The target is the ATP-dependent sacrificial sulfur transferase LarE from Chloroflexota.

Target sequence: MRQLLSSERSSNSISNKLVELENFIASYSKVLVAYSGGVDSSLVAFVSSKVLNKGNAKIILANSPSLNSRELKYARELANKNDWNYSEIETNEFDNQDYRKNNPSRCFFCKFELYSSLDKISKECGIEVVFNGTNLDDLGDYRPGNKAASQIKVVSPLLECNISKSEVRDISLSLGLENWSKPAQPCLASRVPYGTEITMNILKQIEDAENYLHDLGFRNFRVRNHGSVARIELDESDFKTILNKKLRFGIDEKFKKLGFKFVSLDLKSFESGSLNSEI

Starting minibinder sequence: MSEEEREEVLEQIIELIEEFMQYVYDFKEFAEKNKDDESKMKIIELLFEEQYAQFEHKMKKLLKKLQ

Backbone model:
């Protein structure tokens, strides 16, 4: 009885948060949704399309060279399966030297290009409100007091409804969104050390190396680019497999063809920051 | 909490501050380049406010661990 009552209260809390989110989104007539294929922006896209109907929620993905092609494919498939009003834009962050410098502020310049592009779309289609996927865990109790300062007004429905990351996943599960448990997938630029310039060739090299590991059956890994050295971060459970002589030599040969001079395995096992991690 | 755990949290706080200071320098430079474009400056201000809020949120969580 007590376990059943606890489970019912948890389900009711999630149902109440979903209703709040639906009502919040329903107060808008037409929106653009900044969609990445991640769990947060997918939930916003899903609810916006449901509540406002397909014609009133334009789901926009920024197709960047930093976006891994498998993640792009996944994001496209999710949008197609849910029959969203979906389109893509190409962002120009590589034209910006500040982006290419790859300082800790790199993500600021990605977002700047995204919102600049959405501002142009807003002018063309007359939709002034942009939804993003920022949630409670991203900003806490702080709510930006921004006016509509340009053509666009940026709104964070998950944040405004006090929805945490874990609640996003629970709501997504209850709605049948298949990516509800998908971990965060940082862009390919994150594999380049801060202060090292990002180039198209470097991003392609990283992507091809990671695609090769994926084709071999590995799933939880990163290939860090240290110039002539590729440093593989790998899940502990895969260490025995990658050290197999045939696989190890094949990886070495492939990565050298991609332009690395040395291929290393990081002895510290890769542990994706748990979705339950705190700073 | 152990002394080692406390020291790790303090190191995380220092790293967070150092990263944010580098962000502030880059923000200042970029804002100066675009100061005469009102539309761009409004986007820049929005994004800086979000980054500051994120920094403040992370700092509060780390400080709470010391208590």
């Amino acid at each position: 009885m007590r376990q059943l009552l606890s489970s019912e209260r948890s389900s009711n809390s999630i149902s109440n948060k979903l209703v709040e989110l639906e009502n919040f989104i329903a107060s808008y007539s037409k929106v653009l949704v900044a969609y990445s294929g991640g769990v947060d922006s997918s939930l916003v896209a899903f609810v916006s399309s449901k509540v406002l109907n397909k014609g009133n929620a334009k789901i926009i993905l920024a197709n960047s060279p930093s976006l891994n092609s498998r993640e792009l494919k996944y994001a496209r498939e999710l949008a197609n399966k849910n029959d969203w009003n979906y389109s893509e834009i190409e962002t120009n962050e590589f034209d910006n030297q500040d982006y290419r410098k790859n300082n800790p502020s790199r993500c600021f310049f990605c977002k700047f290009e995204l919102y600049s592009s959405l501002d142009k779309i807003s002018k063309e289609c007359g939709i002034e409100v942009v939804f993003n996927g920022t949630n409670l865990d991203d900003l806490g109790d702080y709510r930006p007091g921004n006016k509509a300062a340009s053509q666009i007004k940026v709104v964070s429905p998950l944040l405004e409804c006090n929805i945490s990351k874990s609640e996003v996943r629970d709501i997504s599960l209850s709605l049948g969104l298949e990516n509800w448990s998908k971990p965060a997938q940082p862009c390919l630029a994150s594999r380049v050390p801060y202060g090292t310039e990002i180039t198209m060739n470097i991003l392609k090299q990283i992507e091809d190396a990671e695609n090769y590991l994926h084709d071999l059956g590995f799933r939880n890994f990163r290939v860090r680019n240290h110039g002539s050295v590729a440093r593989i971060e790998l899940d502990e459970s895969d260490f025995k497999t990658i050290l197999n002589k045939k696989l190890r030599f094949g990886i070495d040969e492939k990565f050298k063809k991609l332009g690395f001079k040395f291929v290393s395995l990081d002895l510290k096992s890769f542990e994706s920051g748990s979705l339950n991690s705190e700073i | 909490m152990s002394e080692e755990e406390r020291e790790e949290v303090l190191e995380q706080i220092i790293e967070l501050i150092e990263e944010f200071m580098q962000y502030v320098y880059d923000f200042k430079e970029f804002a100066e380049k675009n100061k005469d474009d009102e539309s761009k400056m409004k986007i820049i201000e929005l994004l800086f406010e979000e980054q500051y809020a994120q920094f403040e949120h992370k700092m509060k969580k780390l400080l709470k661990k010391l208590q």

All structures are computed, and every statement about binding is inferred from them rather than measured.

## Mutant 1: L47F

Leu47, on the binder's second helix, packs against target Phe108, Lys111, Phe112 and Tyr115. The substitution L47F is predicted to weaken binding. Phe47 loses the contact with Phe112 and keeps the rest, suggesting that a rigid ring fits this largely aromatic site less well than leucine. Binder Glu50 gains a salt bridge with target Lys111, which is evidently not enough to compensate.

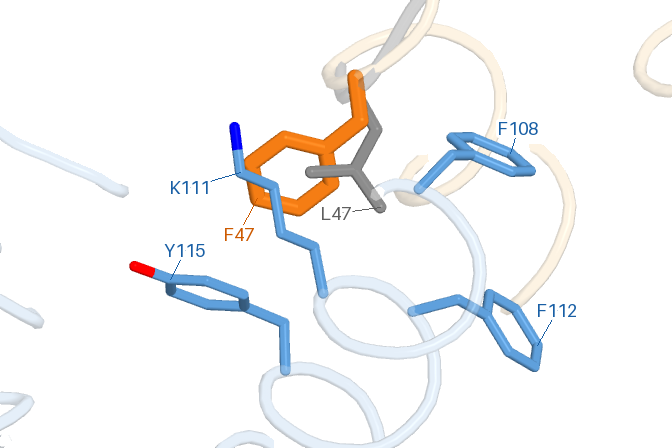
L47F beside target Phe108, Lys111, Phe112 and Tyr115, with the old side chain in gray, the new one in orange and target residues in blue. Here and below, any dashes link polar atoms that lie close in one sampled model; some don't hold up in repeat predictions, and the text doesn't count them.

## Mutant 2: L47G

L47G removes the same leucine side chain altogether and is predicted to be deleterious. Gly47 only grazes target Phe108. Lost hydrophobic packing is the likely cause, and glycine's low helix propensity may contribute.

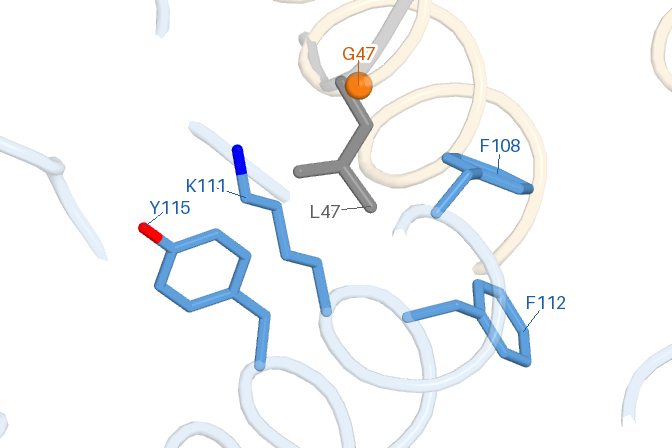
L47G with target Phe108, Lys111, Phe112 and Tyr115.

## Mutant 3: L47W

L47W places the largest aromatic side chain at this leucine's site. Predicted binding weakens sharply. Of the leucine's target partners, Trp47 retains only Phe108, so the indole is probably too bulky to settle among them. The parent sequence keeps Leu47.

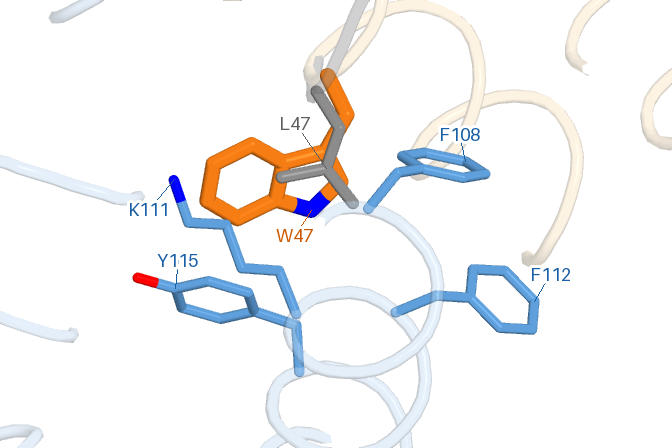
L47W with target Phe108, Lys111, Phe112 and Tyr115.

## Mutant 4: K42V, I43N, A53Y, K58Y

These substitutions all fall on the second helix. In the parent sequence, Lys42 rests on target Ala149 and Ser150, Ile43 on Phe112 and Tyr115, and Ala53 on Tyr142, while Lys58 skims Ile279.

The combination is predicted to be strongly deleterious. Val42 shifts to target Lys147 and Ala148, Tyr53 stays on Tyr142, and Tyr58 makes only marginal contacts. Asn43 keeps Phe112 and hydrogen-bonds to target Asp119, but loses Tyr115. A polar amide against an aromatic surface is a plausible cost, although no substitution is tested alone.

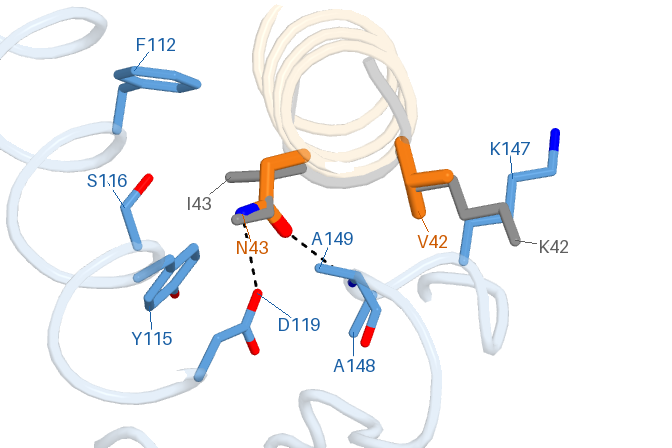
I43N and K42V near target Phe112, Tyr115, Asp119 and Lys147 to Ala149.

## Mutant 5: Y23A, E29K, S39T, Q54E

On the binder's first helix, Tyr23 packs on target Ser105 and Phe108, and Glu29 lies near the like-charged Asp98. On the second, Ser39 lightly touches target Asp119 and Ser150, and Gln54 brushes Asp138 and Leu139.

Together, the substitutions are predicted to be neutral. Ala23 keeps only Ser105, Thr39 hydrogen-bonds to Ser150, and Glu54 remains peripheral. Lys29 approaches target Lys101, apparently trading one repulsion for another. Small gains and losses may cancel.

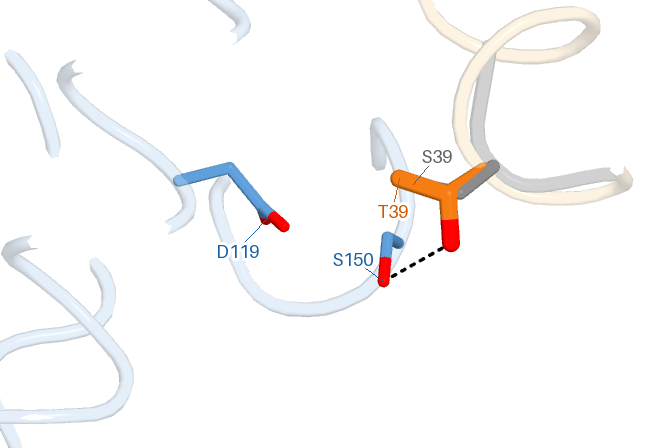
S39T with target Asp119 and Ser150.

## Mutant 6: Y23A

Y23A alone removes the ring that lies against target Ser105 and Phe108. Predicted binding is essentially unchanged. Ala23 makes only slight contact with Ser105, which suggests that the tyrosine contributes little despite its size. The substitution is not carried forward here.

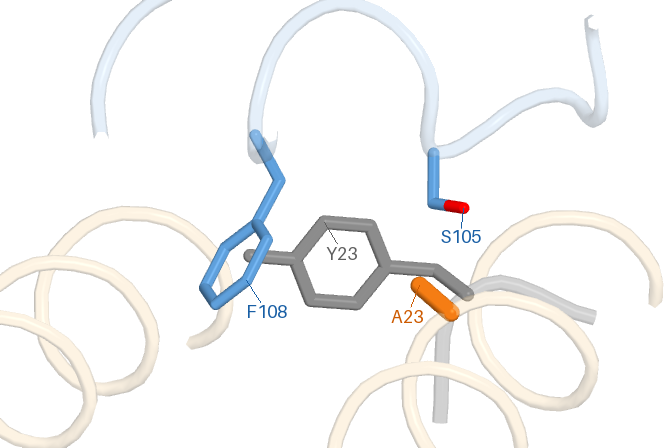
Y23A with target Ser105 and Phe108.

## Mutant 7: E19D

E19D shortens a first-helix glutamate that just reaches target Pro104. The predicted effect is neutral. Asp19 packs more closely on the proline and preserves the charge, a change probably too small to matter.

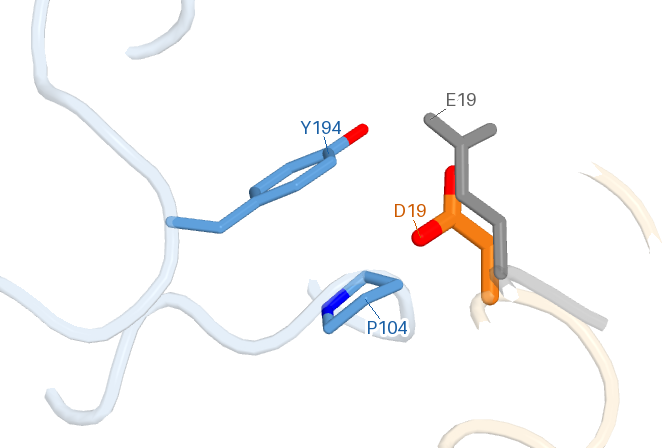
E19D with target Pro104 and Tyr194.

## Mutant 8: Q54R

Q54R puts a positive charge where binder Gln54 brushes target Asp138 and Leu139. No appreciable change in binding is predicted. Arg54 packs on Leu139 but comes close to the like-charged target Lys111. Elsewhere, binder Tyr23 gains a hydrogen bond to the backbone of target Pro104, while binder Asp26 loses one to target Asn103. These effects may offset one another.

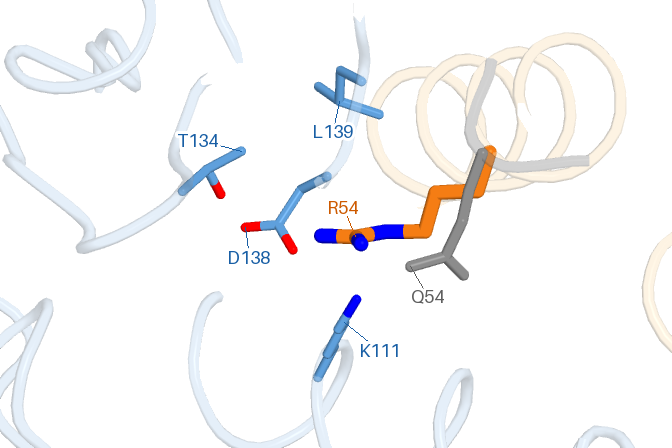
Q54R with target Lys111, Thr134, Asp138 and Leu139.

## Mutant 9: I44Y

Ile44, on the second helix, packs against target Phe108 and Phe112. Binding is predicted to weaken with I44Y. Tyr44 keeps both partners, but contacts on the first helix suffer: Asp26 loses its hydrogen bond to target Asn103 and its packing on Ser105, and Phe30 leaves target Phe108. The larger ring may push that helix away from the target.

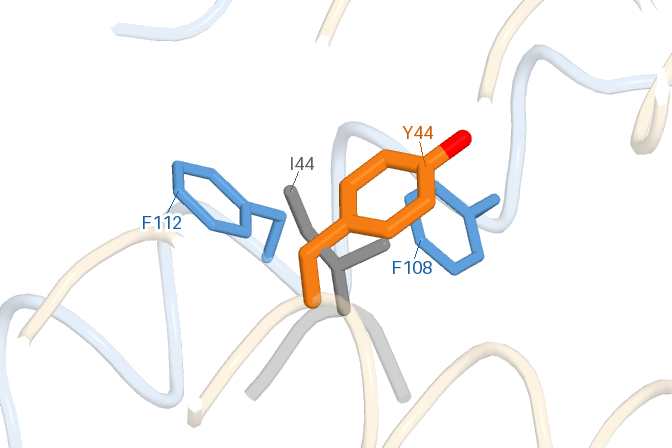
I44Y with target Phe108 and Phe112.

## Mutant 10: Y23A, K33R, L46F, Q51Y

In the parent sequence, Tyr23 contacts target Ser105 and Phe108, Lys33 forms a salt bridge with Asp98, and Leu46 packs on Val154. Binder Gln51 has no persistent partner.

This mutant is predicted to strengthen binding and becomes the parent sequence, with all its substitutions carried forward. Phe46 extends from Val154 to target Tyr115, Pro144 and Ala149. Arg33 preserves the salt bridge, Ala23 rests on Ser105, and Tyr51 grazes target Pro104. Binder Glu50 also pairs with target Lys111. Fuller hydrophobic packing by Phe46 is a plausible explanation, but only Y23A has been isolated, with a neutral prediction, so the gain cannot be assigned to one substitution.

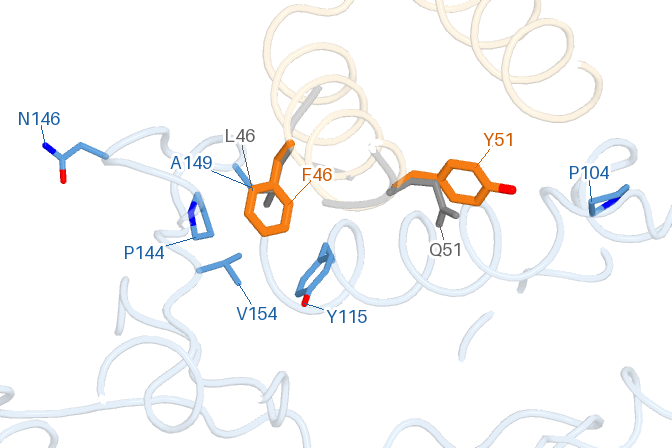
L46F and Q51Y near target Pro104, Tyr115, Pro144, Ala149 and Val154.

## Mutant 11: H57N

Binder His57, late in the second helix, hydrogen-bonds to the backbone of target Asp137 and packs on Leu139 and Gly140. H57N is predicted to be neutral and is not retained. Asn57 loses Gly140 but keeps Leu139 and the hydrogen bond, so an amide appears able to stand in for the imidazole.

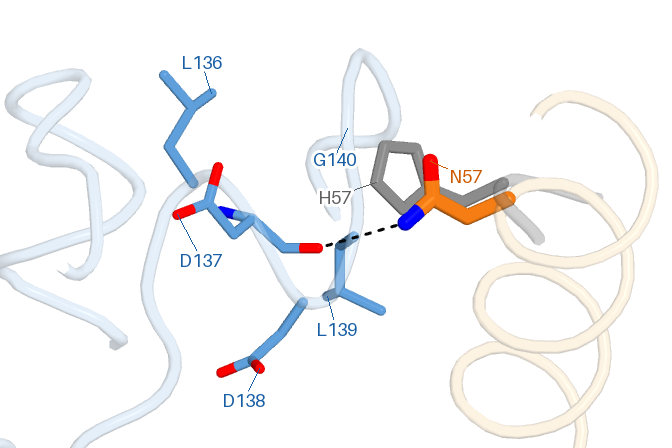
H57N beside the target loop-edge segment from Leu136 to Gly140.

## Mutant 12: E56L

E56L replaces a binder glutamate that has no lasting contact with the target. Predicted binding stays about the same. Leu56 finds no partner either, consistent with a position outside the interface.

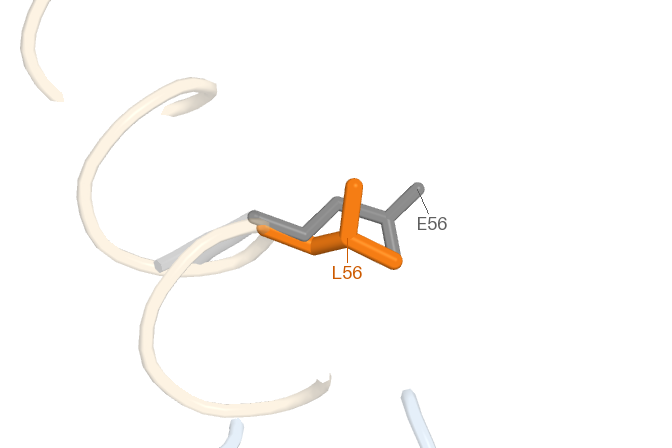
E56L, with no target residue close enough to be drawn.

## Mutant 13: F30K, I44K, E50V, H57Y

Binder Phe30 packs on target Phe108, Phe109 and Phe112, and Ile44 shares Phe108 and Phe112. Binder Glu50 pairs with target Lys111 and touches Leu139, while His57 bonds to the target backbone at Asp137.

A large loss of binding is predicted. Lys30 forms a salt bridge with target Asp98 but gives up Phe108 and Phe112, and Lys44 sets a charged side chain against those same rings. Val50 loses the salt bridge, and Tyr57 packs along the target without the hydrogen bond. Charge on the aromatic patch and lost polar pairing could both contribute, and their effects cannot be separated.

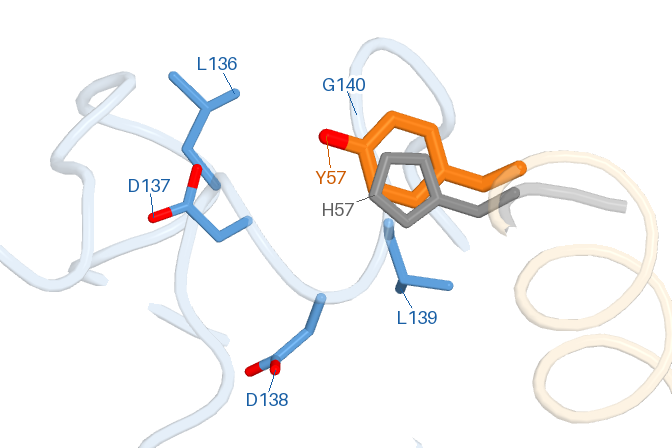
H57Y beside target Leu136 to Gly140.

## Mutant 14: E19D, F20Y, Q22I, L47G

Binder Glu19 now packs on target Pro104, Gln22 grazes it, and Phe20 has no regular partner. Leu47 still lies among target Phe108, Lys111, Phe112 and Tyr115.

The set is predicted to be neutral, leaving the parent sequence in place. Gly47 again loses nearly all of the leucine's contacts, and Tyr20 finds none. However, Asp19 reaches target Tyr194, Ile22 packs on target Asn103 and Pro104, and binder Tyr51 hydrogen-bonds to the Pro104 backbone. These gains, or the Phe46 now present, may offset the predicted cost of L47G seen in mutant 2.

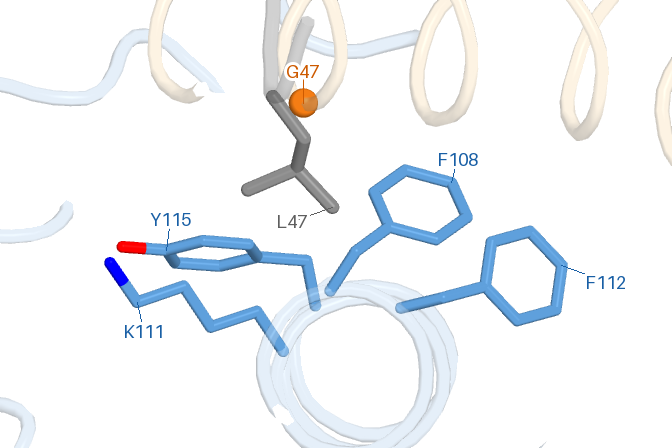
L47G with target Phe108, Lys111, Phe112 and Tyr115.

## Mutant 15: F27M

Phe27, on the first helix, packs against target Ser105 and Phe108. F27M is predicted to be beneficial and joins the parent sequence. Met27 keeps only Phe108, while binder Glu19 gains contact with target Tyr194. The contacts do not clearly explain the improvement, though a flexible methionine may let the helix seat more comfortably.

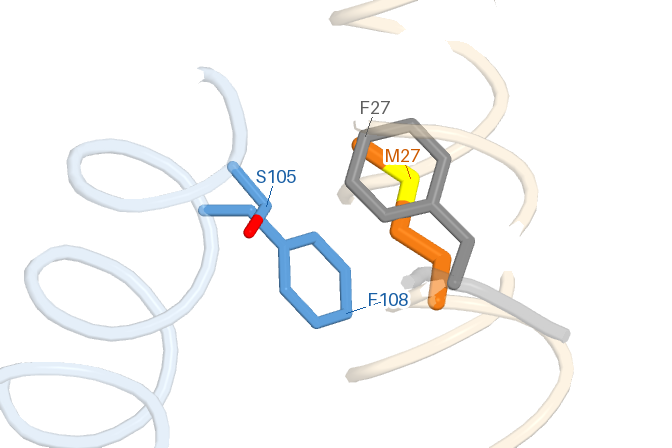
F27M with target Ser105 and Phe108.

## Mutant 16: E15Y, E19A, F30L, L47R

Binder Glu15 skims target Ser277, and Glu19 packs on Pro104 and Tyr194. Binder Phe30 and Leu47 both cover target Phe108 and Phe112, with Leu47 also meeting Lys111 and Tyr115.

These substitutions are predicted to weaken binding greatly and are not kept. Tyr15 reaches target Ile279, Ala19 loses Tyr194, and Leu30 retains the phenylalanine's partners. Arg47 hydrogen-bonds to the Phe108 backbone, but loses Phe112 and approaches the positive Lys111. That charge in a hydrophobic site is a likely liability, although it is not isolated.

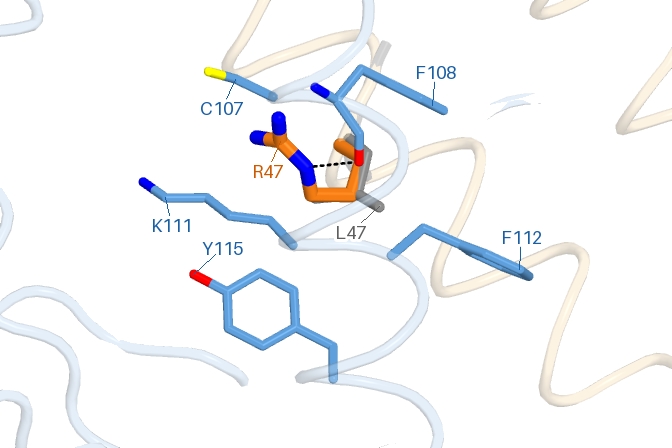
L47R with target Cys107, Phe108, Lys111, Phe112 and Tyr115.

## Final design and target preferences

The best design overall is mutant 15, which carries Y23A, F27M, K33R, L46F and Q51Y. It has a confidently modelled interface and is predicted to bind much more strongly than the starting design.

Final sequence: MSEEEREEVLEQIIELIEEFMQAVYDMKEFAERNKDDESKMKIIEFLFEEYYAQFEHKMKKLLKKLQ

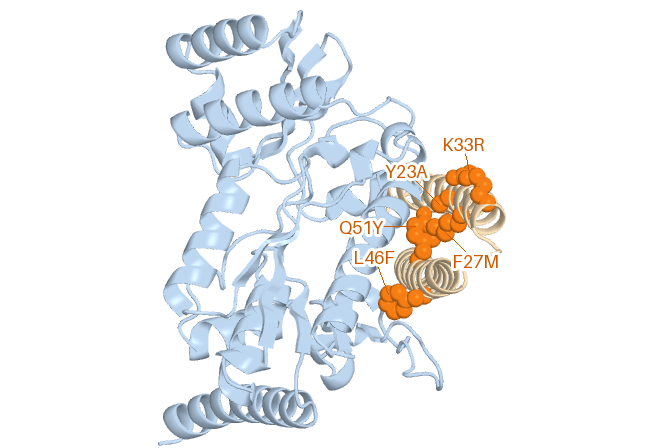
The final complex, with the target in pale blue, the binder in pale orange and side chains that differ from the start as orange spheres.

The predictions favor hydrophobic coverage of target Phe108, Phe109, Phe112 and Tyr115, supplied by binder Met27, Phe30, Ile43, Ile44 and Leu47. Fit appears to matter more than bulk: methionine is preferred to phenylalanine at 27, isoleucine to tyrosine at 44, and leucine to either tested aromatic at 47. The neighboring position 46 accommodates phenylalanine against target Tyr115 and Val154, though its benefit is predicted only in combination.

Around this core, the favored design pairs binder Asp26 with target Asn103 and Ser105, Arg33 with Asp98, and Glu50 with Lys111. A hydrogen-bonding side chain at binder position 57, histidine or asparagine, meets the backbone of target Asp137. Binder positions 19, 23, 54 and 56 tolerate the single substitutions tried.

The predictions argue against aromatic rings at binder positions 44 and 47, and against glycine at 47 without compensating contacts. They also disfavor polar or charged side chains at 30, 43, 44 and 47, although that evidence comes only from combined substitutions.